# An antibody Fv against the iron donor protein CyaY

Target, the iron donor protein CyaY from Myxococcota: MSEEKLAEAVFERLAAQELHELLEALVDCGEEVDPDLQSGVLTLEFEDGSQYVLNSHRAARQIWMAAEQTAWHFDYQRSTTRWIAVQTGVELRAELSAAMSRKLGATVKLAVTV

Starting Fv, numbered sequentially along its heavy (H:) and light (L:) chains, with unprefixed residues below belonging to the target: VH: QVQLQQSGPGLVKPSGTLSLTCAVSGASISNGFLWSWVRQSPGRGLEWIGGIYADGKTSYSPSLKSRVTMSVDQPKNQFSLHLTSVTAADTAVYYCARGIFGFDYWGQGTLVTVSS VL: DIQLTQSPSSLSVSVGDRVTITCRASQAIDNELAWYQQKPGKAPKLLLYAVSLLQSGVPSRFSGSGSGTDFTLTISSLQPEDFATYYCQHYDDYYFFGGGTKVEIK

The predicted pose of the binder on its target:
Amino acid sequence: MSEEKLAEAVFERLAAQELHELLEALVDCGEEVDPDLQSGVLTLEFEDGSQYVLNSHRAARQIWMAAEQTAWHFDYQRSTTRWIAVQTGVELRAELSAAMSRKLGATVKLAVTV
Amino acid sequence: QVQLQQSGPGLVKPSGTLSLTCAVSGASISNGFLWSWVRQSPGRGLEWIGGIYADGKTSYSPSLKSRVTMSVDQPKNQFSLHLTSVTAADTAVYYCARGIFGFDYWGQGTLVTVSS
Amino acid sequence: DIQLTQSPSSLSVSVGDRVTITCRASQAIDNELAWYQQKPGKAPKLLLYAVSLLQSGVPSRFSGSGSGTDFTLTISSLQPEDFATYYCQHYDDYYFFGGGTKVEIK
Repeated sequence: MSEEKLAEAVFERLAAQELHELLEALVDCGEEVDPDLQSGVLTLEFEDGSQYVLNSHRAARQIWMAAEQTAWHFDYQRSTTRWIAVQTGVELRAELSAAMSRKLGATVKLAVTV
Repeated sequence: QVQLQQSGPGLVKPSGTLSLTCAVSGASISNGFLWSWVRQSPGRGLEWIGGIYADGKTSYSPSLKSRVTMSVDQPKNQFSLHLTSVTAADTAVYYCARGIFGFDYWGQGTLVTVSS
Repeated sequence: DIQLTQSPSSLSVSVGDRVTITCRASQAIDNELAWYQQKPGKAPKLLLYAVSLLQSGVPSRFSGSGSGTDFTLTISSLQPEDFATYYCQHYDDYYFFGGGTKVEIK
């Protein structure tokens, strides 16, 4: 795995874009979740009051997600323009939709843009 | 729910090694969180010592790095602190803690006294 | 290394007062800033993370704000259970704490 870091400004732009696009996909998916993007932090509130949280982590050049008593760390993969979980090699939207599907008891699909 | 239970001796001789263990229940230690140790001297503030991920990656406070090691025992769902060459300045309450966006769960605290 | 300086180091206040505590970073930070409450003999309790996000179970009278180098914890109407020491923390490469602010009864 390459240890090359993105320039800070490039990372910040890419991470902000991903969180914004996730918000749009979550609004569009029609599931019973209350997504909110505030000060660069994406939160998903479920009917039982529990939350998933996604934020960028500047020093690591990663997007971090807390869900299901688990933390995911996503690296940006330049070749695919996707964010990939360090732990699993799975793309961020796939990890998030799988977590949401487990939470809601129904298949959740998040639109892939581009 | 998630609980962090500390164990280890509360008295350590000067020049010895301080060793503490934190047992995690209600969650898997292999869940991507940073597992940390924090200490607090009497009348002083909180000092982060360092942390470890389940894969063994560590981050240590620069001021303590030369004397600190940490380890994870995944089968036992535990992580540990070793601080070598202790002096009276290392007398403190030691906490284990977990987090990703700040530390959301903490152990009960262990007073460790460095004295002959 | 980023140092966090809290002010004031202590304050005497009455129930019902609006309390403001500041945390100043030695250089600009993004949003990885948390606030903790600690009562004597107890471990710290996380109040806020990401500057302004309230941890589950924390009363809404606690709020956070700030950017760059200057951050603030506000208690809108102090309750008897809020007398404690408060710490800020930057959680980036290192997880360093501020020096603390003791909030005590007038």

Every structure here, and every statement about binding, comes from prediction rather than measurement.

## 1. H:I100W and L:D92H

With H:I100W and L:D92H in place, the binder is predicted to bind far worse than the starting design. H:Ile100 in CDR-H3 packs against Trp64 and Ala71, while L:Asp92 in CDR-L3 rests on Ala59 and hydrogen-bonds to its backbone. The mutant has no reliable docked structure. Either larger ring might fit poorly, but the two effects cannot be separated.

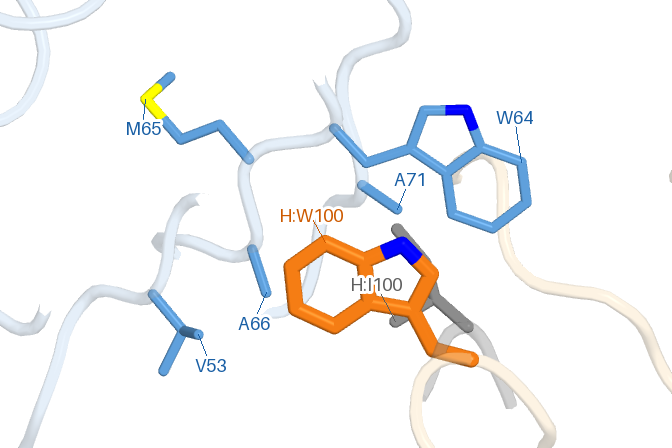
H:I100W near Trp64, Ala66 and Ala71, with the old side chain gray, the new one orange and target residues blue. The close-ups each come from a single predicted structure, whose polar contacts are dashed; the text goes by what most predictions agree on, which may be fewer bonds.

## 2. H:F101L and L:D30Q

Predicted binding strength for the H:F101L, L:D30Q mutant is far lower than for the running best. H:Phe101 in CDR-H3 covers Val53, Asn55, Trp64 and Ala66 on the target's strands. L:Asp30 in CDR-L1 lies near the like-charged Glu12, so neutralizing it could help, yet no dependable complex emerges. Losing the broad phenyl ring may outweigh any such relief.

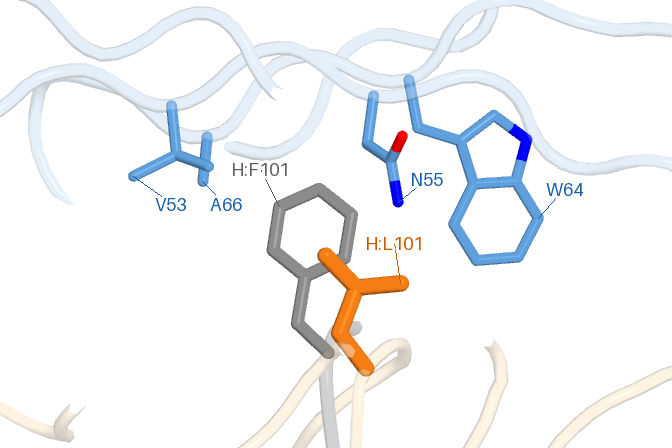
H:F101L laid onto the earlier design's pose, beside Val53, Asn55, Trp64 and Ala66.

## 3. L:Y49H and L:S52Y

The mutant carrying L:Y49H and L:S52Y has increased predicted affinity relative to the running best. In the framework, L:Tyr49 only grazes Gln51 and Val53, whereas the smaller histidine settles against Val53. In CDR-L2, L:Ser52 brushes Gln38 and its replacement brushes Ser39. Neighboring L:Leu53 also gains packing on Thr43. A closer fit to the strands may explain the gain, and both edits are carried forward.

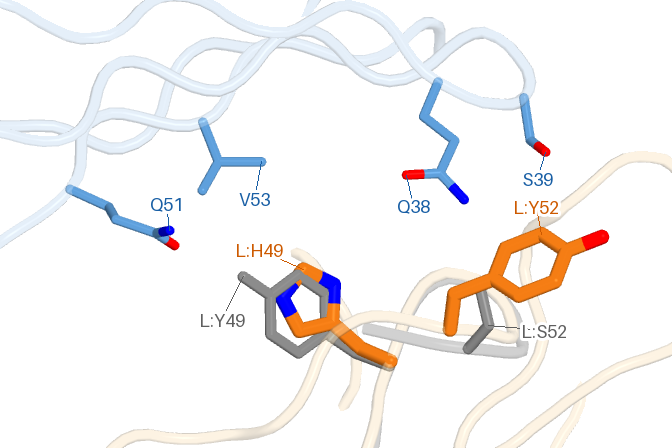
L:S52Y and L:Y49H with Gln38, Ser39, Gln51 and Val53.

## 4. H:F101I and L:D30N

Once H:F101I and L:D30N are in the sequence, affinity is expected to be far lower. The mutant cannot be placed on the target with any certainty. L:Asp30 only skims Ser56 and Arg58 in the running best, so suspicion falls on H:Phe101. Isoleucine is hydrophobic too, but its branched shape may not span the surface from Val53 to Trp64 as a flat ring does.

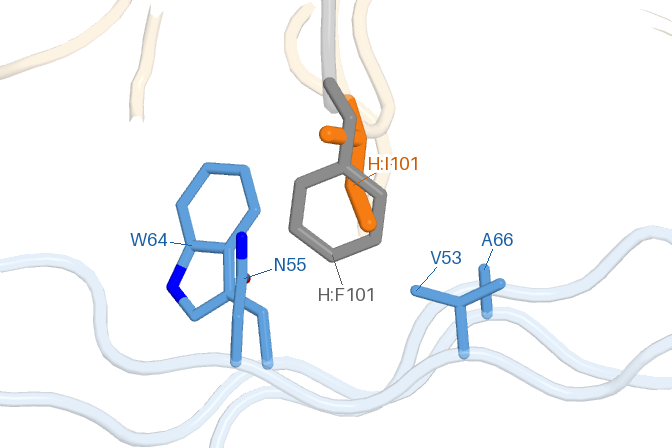
H:F101I with Val53, Asn55, Trp64 and Ala66.

## 5. L:N31L and L:D92N

For the L:N31L, L:D92N mutant, the predicted result is a large loss of binding relative to the running best. L:Asn31 in CDR-L1 hydrogen-bonds to Asn55 and the Ser39 backbone, which a leucine side chain cannot do. L:Asp92 bonds to His57 through its own backbone and to the backbone of Ala59; asparagine keeps its shape but removes its charge. No trustworthy complex remains, and either edit could be responsible.

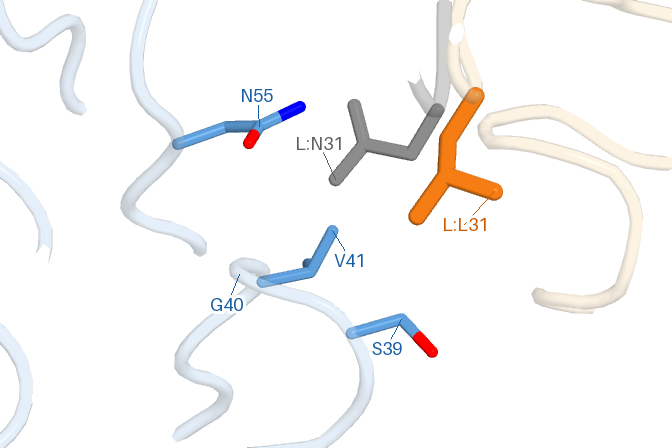
L:N31L with Ser39, Gly40, Val41 and Asn55.

## 6. H:N31G

With H:N31G, the binder is predicted to bind better, and the edit is kept. H:Asn31 in CDR-H1 hydrogen-bonds to the Gln69 backbone and pairs main chain to main chain with Ala71. Glycine only brushes Thr70, Ala71 and Gln87, and the Ala71 pairing passes to H:Gly32. H:Ala27 gains packing on Gln69, H:Arg98 trades its Gln69 bond for one to the Glu68 backbone, and H:Ile100 leaves Ala71. Glycine's flexibility plausibly lets the loop lie more comfortably along the strand.

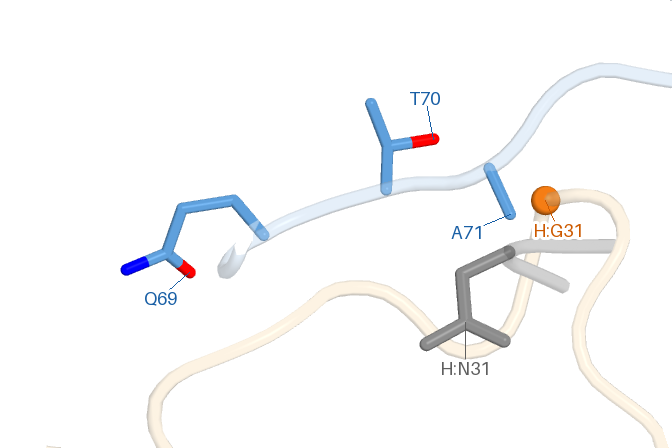
H:N31G with Gln69, Thr70 and Ala71.

## 7. H:G32P

Modelled binding strength for the H:G32P mutant falls far below that of the running best. H:Gly32 uses its backbone to hydrogen-bond with both Ala71 and His73, and with proline there is no credible docked arrangement. Proline lacks an amide hydrogen and restricts the main chain, so it probably cannot adopt the geometry this position needs.

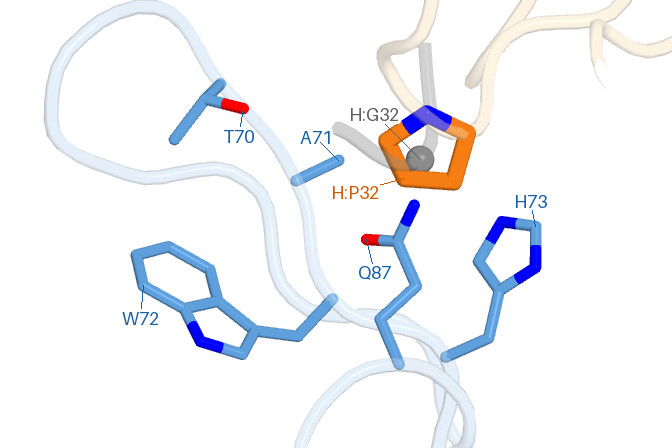
H:G32P with Thr70, Ala71, Trp72, His73 and Gln87.

## 8. L:Y52I and L:S56E

The mutant with L:Y52I and L:S56E in CDR-L2 has decreased predicted affinity relative to the running best. L:Tyr52 here packs on Ser39, and isoleucine reaches both Gln38 and Ser39. Position L:56 hardly meets Gly49 with either side chain. Farther away, H:Ala27 leaves Gln69, and H:Arg98 and H:Tyr105 lose hydrogen bonds to Glu68. The local contacts do not explain the decline.

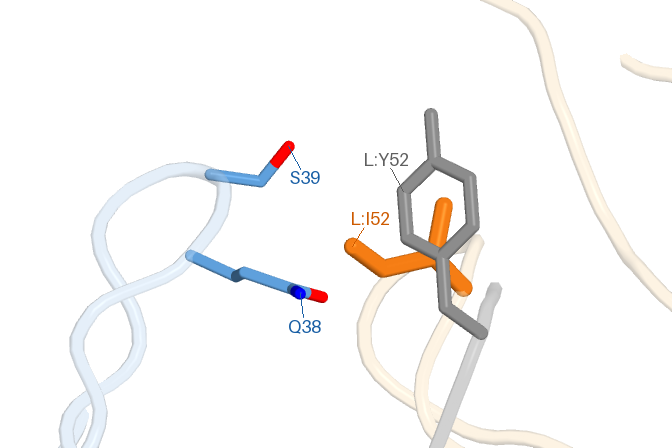
L:Y52I with Gln38 and Ser39.

## 9. H:F33S and L:Y95L

Once H:F33S and L:Y95L are introduced, affinity is expected to be lower. H:Phe33 in CDR-H1 lies against Thr70 and Ala71, which serine scarcely reaches. In CDR-L3, leucine loses the faint touch of L:Tyr95 on Trp64. H:Val2 and H:Arg98 move onto Gln69 as H:Ala27 leaves it, while H:Arg98 loses Glu68 and H:Ile100 loses Ala66. Removing the phenyl cover from the strand seems the likelier cost.

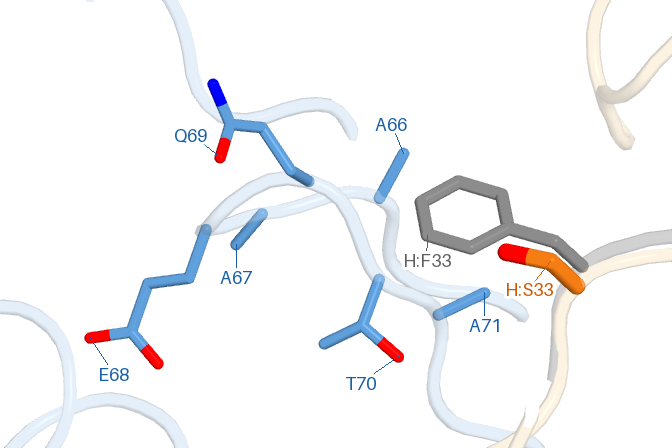
H:F33S with the target segment from Ala66 to Ala71.

## 10. H:G26H and H:G32Y

For the H:G26H, H:G32Y mutant, the computed result is a large loss of binding against the running best. Both edits put rings into CDR-H1: H:Gly26 is only at the fringe of Gln69, whereas H:Gly32 holds the backbone bonds to Ala71 and His73. The prediction settles on no clear complex. Tyrosine may disturb that close backbone approach, though histidine could also distort the loop.

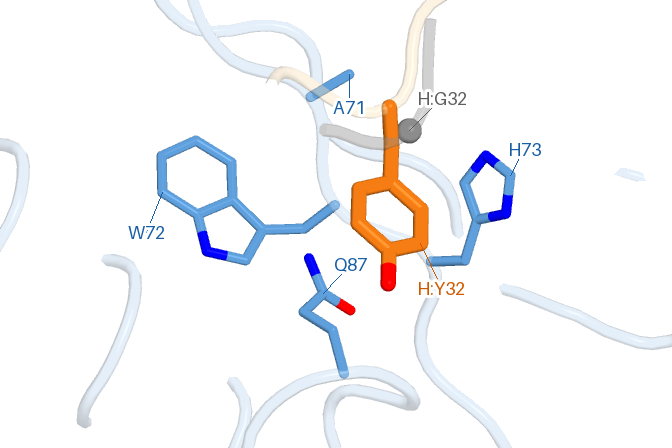
H:G32Y with Ala71, Trp72, His73 and Gln87.

## 11. H:G32N and H:F101V

With H:G32N and H:F101V in place, the binder is predicted to bind far worse, and its position on the target becomes uncertain. Asparagine adds a side chain where H:Gly32 meets Ala71 and His73. Valine offers much less surface than H:Phe101 presents to Val53, Asn55, Trp64 and Ala66. Two central contacts change together, so neither can be singled out.

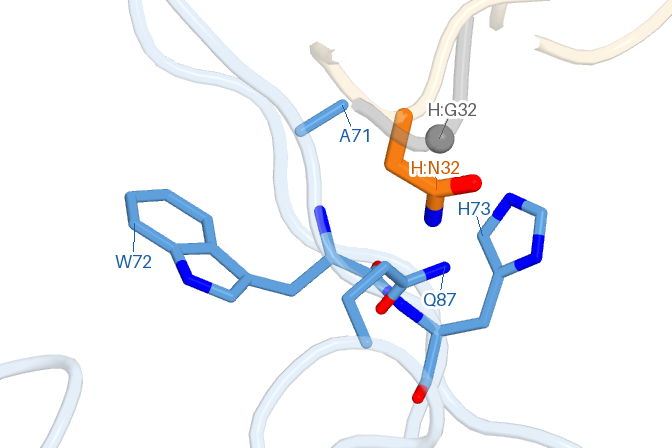
H:G32N laid onto the earlier design's pose, beside Ala71, Trp72, His73 and Gln87.

## 12. H:G32L and H:Y53F

Predicted binding strength for the H:G32L, H:Y53F mutant is lower than for the running best. H:Leu32 keeps both of glycine's backbone bonds and adds packing on His73 and Gln87. In CDR-H2, H:Phe53 packs on Trp64 and His73 just as tyrosine does. H:Ser30 gains a backbone bond to Gln87, while H:Tyr105 slips off Glu68. These contacts give no clear cause; loop strain or the missing hydroxyl could be involved.

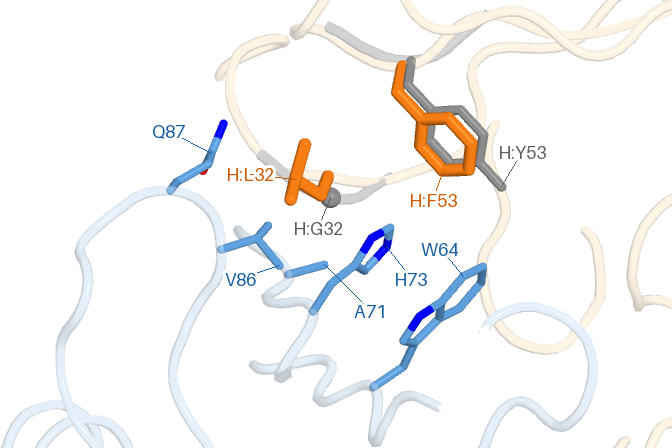
H:G32L and H:Y53F with Trp64, Ala71, His73, Val86 and Gln87.

## 13. L:Y95I

The L:Y95I mutant has a predicted affinity roughly matched to the running best, and the edit is not kept. The light touch of L:Tyr95 on Trp64 disappears, as do the contacts of H:Arg98 and H:Tyr105 with Glu68. These interactions therefore seem dispensable, which supports the suspicion that H:F33S causes the loss in mutant 9.

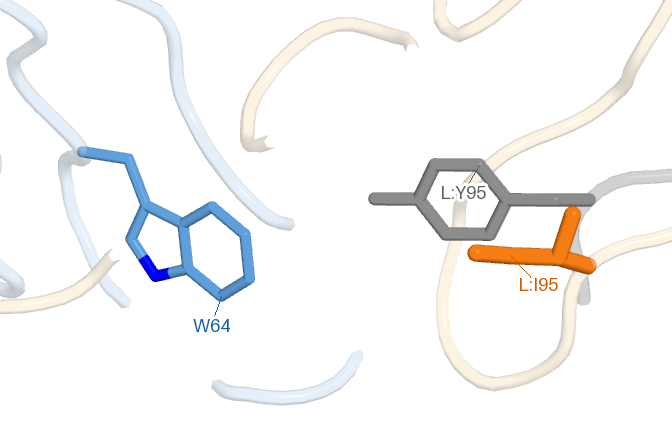
L:Y95I with Trp64.

## 14. H:I100F and L:E32W

Once H:I100F and L:E32W are in the sequence, affinity is expected to be higher, and both edits are retained. H:Ile100 packs on Trp64 and Ala66; phenylalanine extends this to Met65, Ala71 and His73. In CDR-L1, L:Glu32 hardly reaches Ser56, whereas tryptophan lies across Asn55, Ser56, His57 and Trp64 and hydrogen-bonds to the Ser56 backbone. H:Arg98 switches from Glu68 back to Gln69, H:Ala27 leaves Gln69, and H:Phe101 leaves Asn55.

The two rings plausibly bury more of the surface around Trp64, although their separate contributions are unknown. Since phenylalanine fits at H:100, the loss in mutant 1 may reflect tryptophan's extra bulk or the accompanying L:D92H.

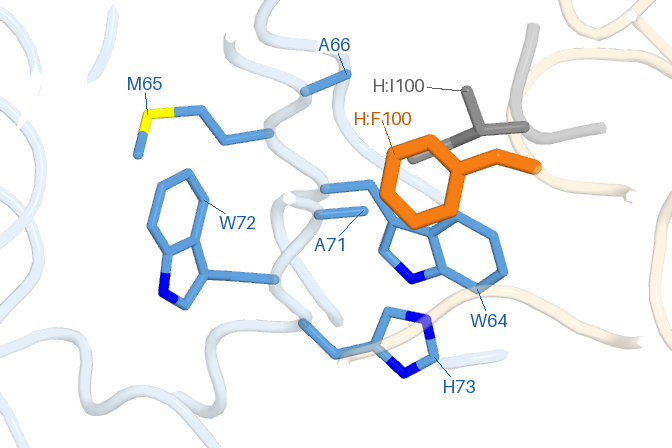
H:I100F with Trp64, Met65, Ala66, Ala71, Trp72 and His73.

## 15. H:G32Q

For the H:G32Q mutant, the predicted result is a loss of binding relative to the running best. Glutamine preserves the backbone bonds to Ala71 and His73, packs on Ala71, Trp72, His73 and Gln87, and adds hydrogen bonds to the last two. More contacts evidently need not mean a better fit. Every replacement of H:Gly32 so far accompanies a loss, suggesting that the loop favors a conformation most accessible to glycine.

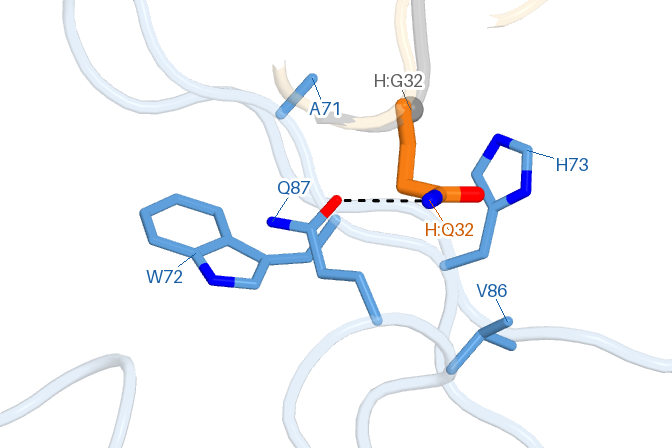
H:G32Q with Ala71, Trp72, His73, Val86 and Gln87.

## 16. H:F101D and L:I29L

With H:F101D and L:I29L in place, the binder is predicted to bind far worse. Position L:29 in CDR-L1 has no lasting target contact either way. H:Asp101 exchanges phenylalanine's packing on Val53, Trp64 and Ala66 for a hydrogen bond to Asn55. L:Asn31 loses its own Asn55 bond, H:Phe100 leaves His73 and H:Arg98 releases Gln69. New CDR-H1 contacts with Gln69 and Ala66 do not compensate, probably because a charge now replaces a ring on a largely nonpolar patch.

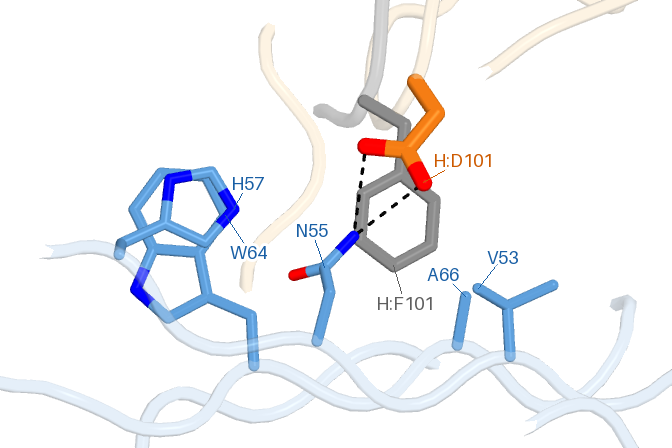
H:F101D with Val53, Asn55, His57, Trp64 and Ala66.

## The best design

Mutant 14 is the overall best, combining H:N31G, H:I100F, L:E32W, L:Y49H and L:S52Y. It is predicted to bind far better than the start, with a confidently modelled interface.

Its sequence is: VH: QVQLQQSGPGLVKPSGTLSLTCAVSGASISGGFLWSWVRQSPGRGLEWIGGIYADGKTSYSPSLKSRVTMSVDQPKNQFSLHLTSVTAADTAVYYCARGFFGFDYWGQGTLVTVSS VL: DIQLTQSPSSLSVSVGDRVTITCRASQAIDNWLAWYQQKPGKAPKLLLHAVYLLQSGVPSRFSGSGSGTDFTLTISSLQPEDFATYYCQHYDDYYFFGGGTKVEIK

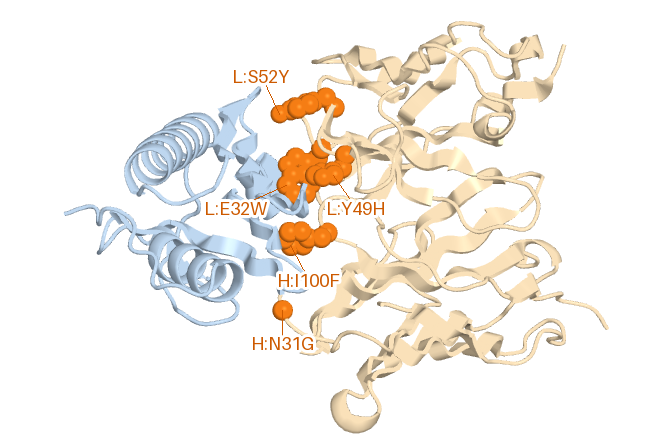
The whole final complex, with the target pale blue, the binder pale orange and side chains that differ from the start as orange spheres.

## What this target wants

The predictions favor aromatic cover on the strands around Trp64: phenylalanine at H:100 and H:101, and tryptophan at L:32. Around this center, H:Phe33 covers Gln69 to Ala71, H:Tyr53 meets His73, and L:Tyr91 packs on His57 and Trp64. In CDR-H1 they favor glycine at H:31 and H:32, with the backbone of H:Gly32 bonding to Ala71 and His73.

The favored rim is largely polar. L:Asn31 bonds to Ser39 and Asn55, H:Arg98 to Gln69, the L:Asp92 backbone to His57, and L:Tyr52 to the Gln38 backbone, while L:Leu53 packs on Thr43.

The predictions argue against a side chain at H:32, even one that adds contacts. They also disfavor aliphatic or charged residues at H:101, serine at H:33, and replacing L:Asn31 or L:Asp92, although that evidence comes only from paired edits.